# An antibody Fv against a Chlamydiota receiver domain, mutant by mutant

Target, the cyclic-phosphate processing Receiver domain-containing protein from a Chlamydiota bacterium: MRVLFLDDSTERIERAYEHFDNDDLVVAVSAPSAINELSKGAFDLVMLDHDLGGETWVESDREDCGMEVVRWIVRNLPKIGRVVVHSWNTVAAPVMVEELMKAGYDARYEFFNG

Starting Fv: VH: QVQLQESGPGLVKPSETLSLTCTVSGGSISIAYDLWGWIRQPPGKGLEWIGSILASGVTNYNPSLKSRVTISVDTSKNQFSLKMNSMTAADTAVYYCARILTGAEQVELLLKQGDKNYWGQGTLVTVSS VL: QSALTQPPSVSGAPGQRVAISCTGSSANIGSRHSVHWYQQLPRTAPKLLIYGNDKRPSGVPDRFSGSQSGTSASLVITGLQPEDEADYFCQSLDDFEYAVVFGTGTKVTVL

The site combines a charged helix carrying E11, R12 and R15, loops bearing W57, W88, T90 and V91, and a C-terminal stretch from Y109 to N113. In the starting model, the light chain covers the helix and W88, while the heavy chain meets W57, T90 and V91. Both reach the C-terminal stretch.

Antibody residues are prefixed H: (heavy) or L: (light) and numbered sequentially along each chain; target residues have no prefix. Each mutant is compared with the parent sequence, meaning the best design so far. All structures and outcomes here come from computation, and no affinity has been measured.

## 1. L:L93Y

L:L93Y is predicted to weaken binding greatly. The leucine in CDR-L3 rests against W88, but with tyrosine there the complex cannot be modelled reliably. A longer, rigid ring may not fit beside the indole, though no dependable contacts are available to confirm this.

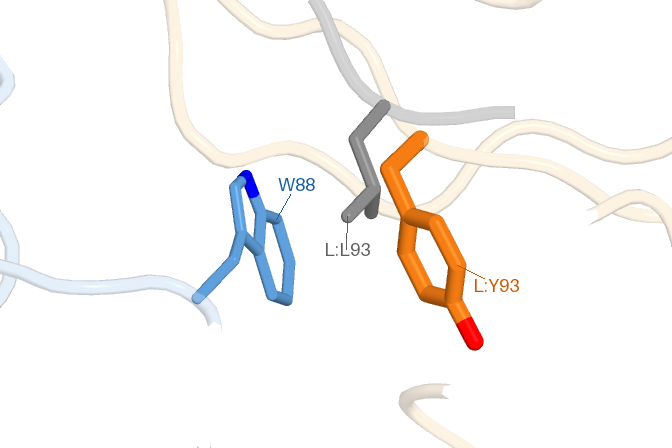
L:L93Y beside W88, with the old side chain in gray, the new one in orange and target residues in blue. Throughout, dashed lines are the polar contacts of just the one model drawn; a bond that most other predictions lack is treated as absent in the text.

## 2. L:S34Y/Y98H

This double mutant is expected to be a weaker binder. L:S34 in CDR-L1 has no consistent target contact, whereas L:Y98 in CDR-L3 lies against R12, F112 and N113. The mutant's placement is uncertain, so we cannot tell whether added bulk at L:34, the smaller ring at L:98 or both are responsible.

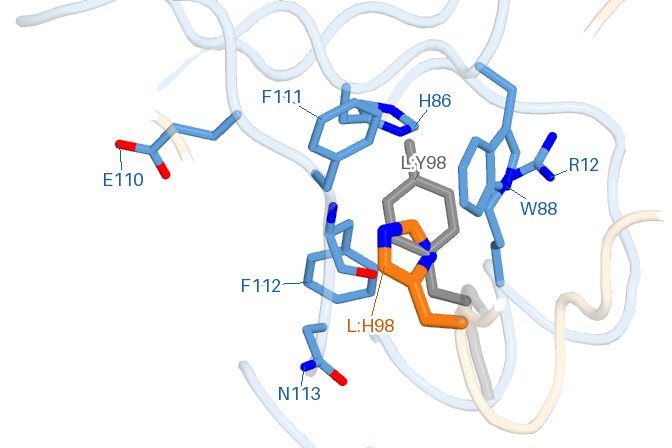
The L:Y98H mutation among R12, H86, W88 and the stretch from E110 to N113.

## 3. L:E97Y

With L:E97Y, predicted binding is essentially unchanged. This CDR-L3 glutamate only grazes R15 and N113, and tyrosine finds no lasting partner, so the side chain probably contributes little. The parent sequence stays.

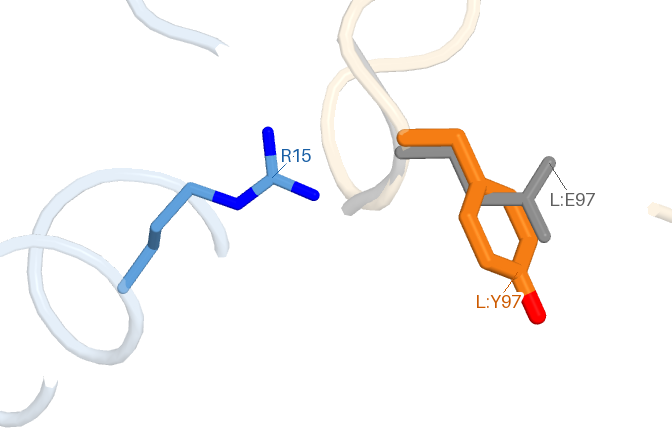
L:E97Y shown with R15.

## 4. H:Y61F

H:Y61F is expected to bind about as well as the parent sequence. The CDR-H2 tyrosine brushes N113, while phenylalanine makes no consistent contact. The hydroxyl appears dispensable, but removing it brings no gain and the mutation is dropped.

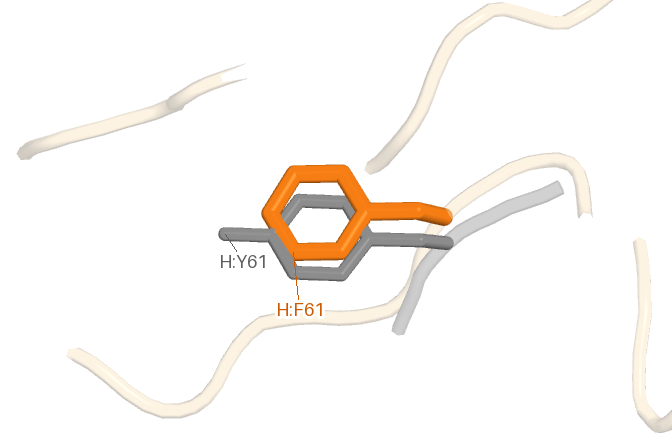
H:Y61F, with no target residue near enough to be drawn.

## 5. H:Y33G

H:Y33G is predicted to strengthen binding. The CDR-H1 tyrosine packs against V91 and hydrogen-bonds to T90 through its backbone. Glycine gives up the packing but keeps the bond, which needs no side chain.

Nearby contacts rearrange: H:L54 trades F111 for T90, H:V58 gains Y109 and L:F96 gains R15, while H:A32 leaves P94 and H:L35 leaves F111. A smaller, more flexible residue may let the heavy-chain loops settle more favorably. This mutant becomes the parent sequence.

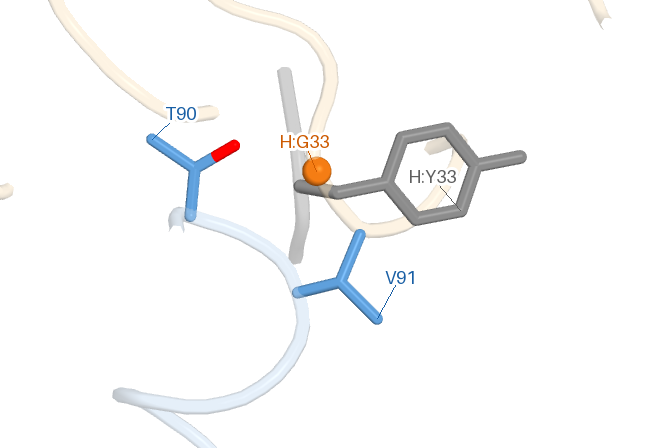
H:Y33G next to T90 and V91.

## 6. L:F96Y/Y98D

The CDR-L3 pair L:F96Y/Y98D is expected to make a stronger binder. L:F96 lies against E11 and R15. Tyrosine keeps the backbone hydrogen bond to R15 but packs along E14, R15 and E18, and its hydroxyl allows a hydrogen bond to E18.

In the current parent sequence, L:Y98 sits among R12, H86, S87, W88, F111 and F112, bonding to the backbone of H86 and S87. Aspartate instead forms a salt bridge with R12, hydrogen-bonds to the F112 backbone and uses its own backbone to bond to N113, still touching both phenylalanines. Framework residues H:P63 and H:K66 also reach N113, and L:V100 meets W88.

Both mutations offer plausible polar gains, but this mutant cannot apportion the credit. They are carried forward together.

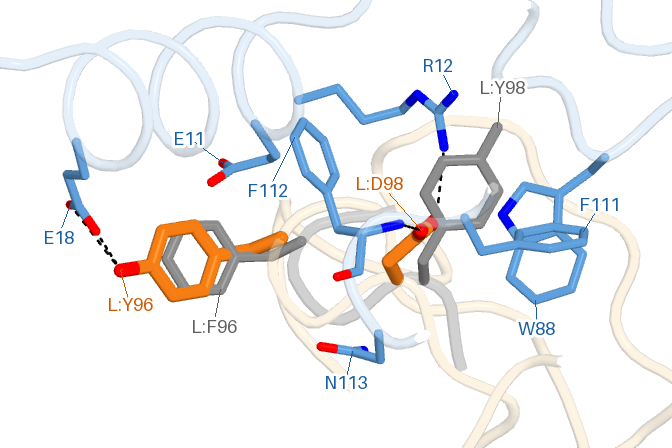
L:F96Y/Y98D with E11, R12, E18, W88, F111, F112 and N113.

## 7. H:N60Y

H:N60Y is expected to be a much weaker binder. Asparagine and tyrosine both contact F111 from CDR-H2, so the ring finds no new partner. Meanwhile H:L54 loses T90, H:V58 loses F111 and H:P63 loses N113. Hydrogen bonds appear elsewhere, including one from H:T102 to T90, but the extra bulk seems to disturb its neighbors at greater cost.

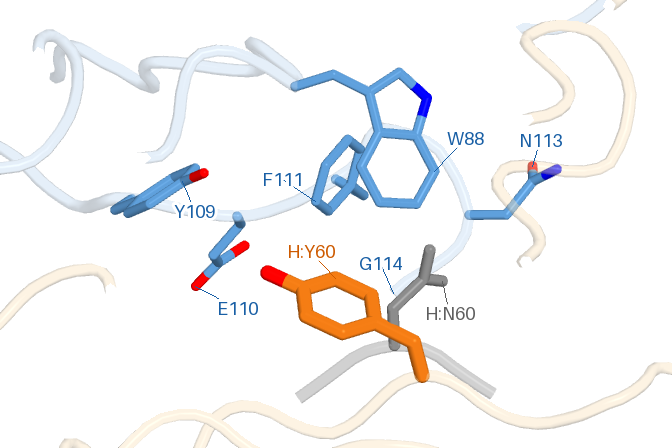
H:N60Y with W88, Y109, E110, F111, N113 and G114.

## 8. L:Y96K

Predicted binding weakens sharply with L:Y96K. The tyrosine's packing along the helix and its bonds to R15 and E18 give way to glancing contacts with E11 and R15. H:P63 and H:K66 also leave N113. Although lysine might seem suited to the nearby glutamates, it forms no salt bridge. This surface apparently favors a broad ring over a flexible cation, which R15 may also repel.

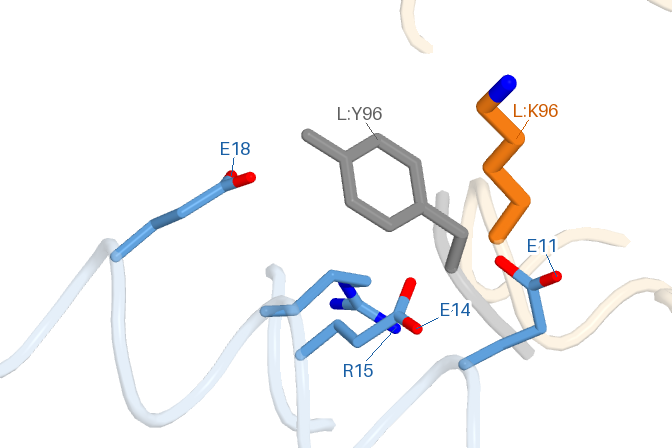
L:Y96K alongside E11, E14, R15 and E18.

## 9. H:L54K

H:L54K is predicted to weaken binding substantially. The CDR-H2 leucine spans T90 and Y109, whereas lysine keeps only Y109. The Fv shifts on the target, losing the H:G33 bond to T90 and the H:V58 contact with Y109, among others. Leucine's compact, branched shape probably fits this uncharged patch in a way that lysine cannot.

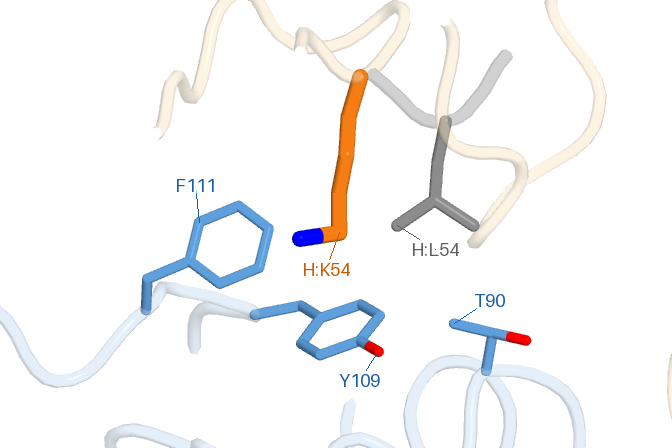
H:L54K near T90, Y109 and F111.

## 10. H:T59H

The H:T59H mutant is expected to bind more weakly. Threonine, in CDR-H2, lightly touches F111 and G114, and histidine just reaches F111. These marginal contacts explain little, so the effect may be indirect. H:P63 and H:K66 lose N113, L:D98 exchanges F111 for W88, and L:D95 approaches the like-charged E11.

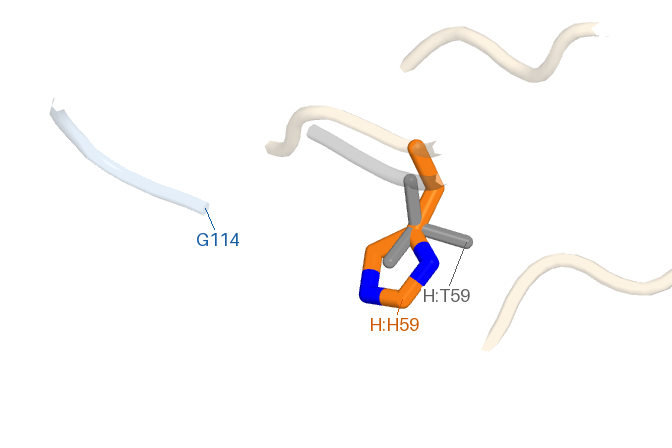
H:T59H shown with G114.

## 11. L:D98V

L:D98V gives a far weaker predicted binder. Valine packs against W88, F111, F112 and N113, but lacks aspartate's salt bridge to R12 and hydrogen bonds to F112 and N113. L:E97, H:P63 and H:K66 lose N113 too, although H:N60 gains a bond to it. Despite its aromatic surroundings, this position seems to need polar interactions that hydrophobic packing cannot replace.

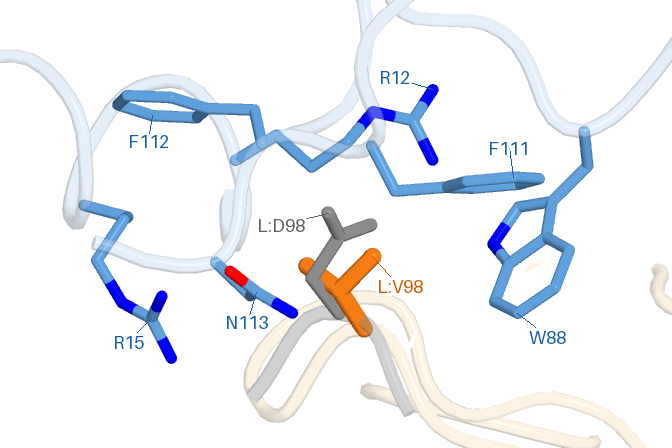
L:D98V among R12, R15, W88, F111, F112 and N113.

## 12. H:G33P

H:G33P is predicted to weaken binding considerably. Proline retains the backbone bond to T90 and adds packing against T90 and V91. H:L35 and H:L54 regain F111, but H:L54 leaves T90 and both H:P63 and H:K66 leave N113. Tyrosine also touched V91 and also ranked below glycine, suggesting that space or backbone freedom matters more here than added contact.

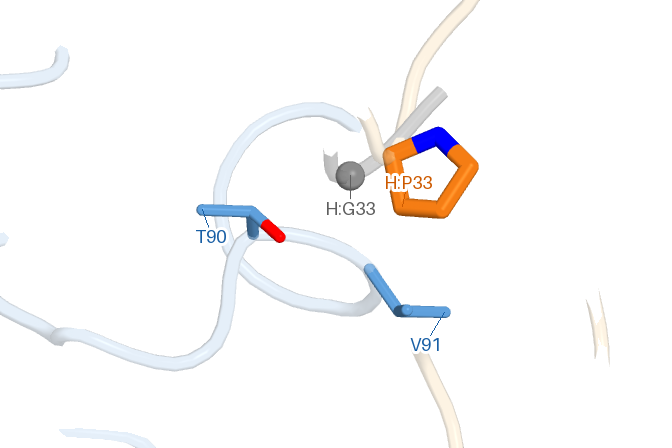
H:G33P beside T90 and V91.

## 13. H:L54F/L:D98Y

Together, H:L54F and L:D98Y are expected to make a much weaker binder. Phenylalanine contacts Y109 and F111 instead of T90 and Y109, while H:G33 loses its bond to T90 and H:V58 slips from Y109 and F111 to E110. The restored tyrosine at L:98 touches R12, R15 and F112 without aspartate's polar interactions. Either mutation could be costly, as each echoes losses seen with lysine at H:54 or valine at L:98.

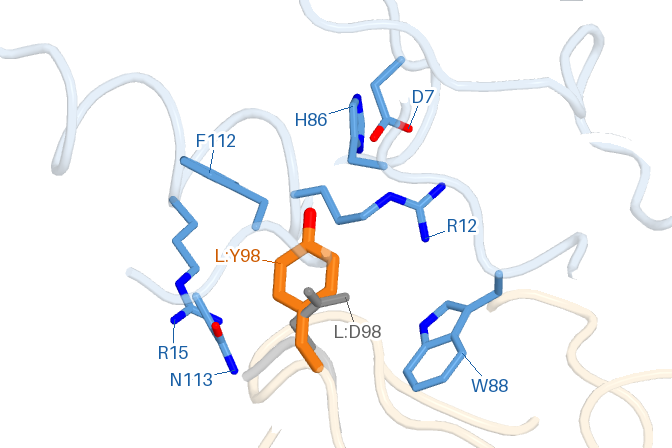
The L:D98Y mutation with D7, R12, R15, H86, W88, F112 and N113.

## 14. L:S26R

L:S26R is predicted to strengthen binding and is kept. The CDR-L1 serine hydrogen-bonds to E11, and arginine turns this into a salt bridge, the likely source of the gain. L:D98 loses its salt bridge with R12 but retains its bonds to F112 and N113, so its value probably extends beyond that charge pair.

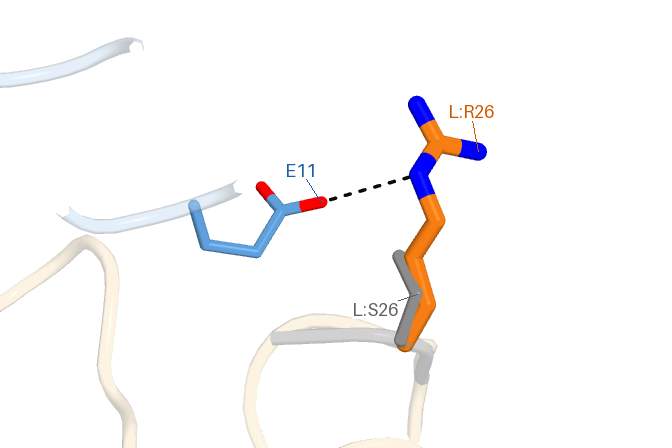
L:S26R next to E11.

## What this target wants

The best design combines H:Y33G with L:S26R/F96Y/Y98D. It is expected to be a much stronger binder than the starting Fv, and its interface is modelled with confidence.

Final Fv: VH: QVQLQESGPGLVKPSETLSLTCTVSGGSISIAGDLWGWIRQPPGKGLEWIGSILASGVTNYNPSLKSRVTISVDTSKNQFSLKMNSMTAADTAVYYCARILTGAEQVELLLKQGDKNYWGQGTLVTVSS VL: QSALTQPPSVSGAPGQRVAISCTGSRANIGSRHSVHWYQQLPRTAPKLLIYGNDKRPSGVPDRFSGSQSGTSASLVITGLQPEDEADYFCQSLDDYEDAVVFGTGTKVTVL

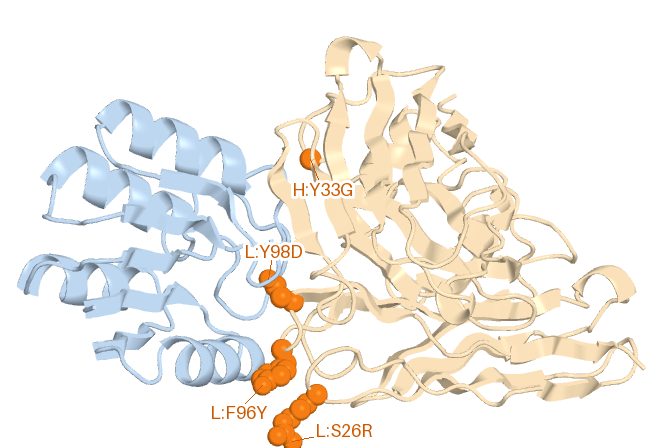
The whole final complex, with the target in pale blue, the binder in pale orange and side chains that differ from the start as orange spheres.

Along the charged helix, the predictions favor arginine at L:26 facing E11 and an aromatic ring at L:96, where tyrosine can bond to E18. At L:98 they favor a short, acidic side chain that hydrogen-bonds to H86 and the F112 backbone. L:D95 pairs with R12, and L:R32 with D8 and D49, although neither position was varied.

Around the target's aromatic residues, the models favor modest side chains: leucine at L:93 against W88, leucine at H:54 between T90 and Y109, and asparagine at H:60 beside F111. Glycine is preferred at H:33, where the backbone holds T90. The framework contacts of H:P63 and H:K66 with N113 look worth preserving, since one or both disappear in many of the mutants predicted to be weaker.

The predictions argue against tyrosine at L:93 or H:60, histidine at H:59, proline at H:33, lysine at H:54 or L:96, and valine at L:98. Added bulk or charge seems useful only where it finds a specific partner and leaves the neighboring loops well seated.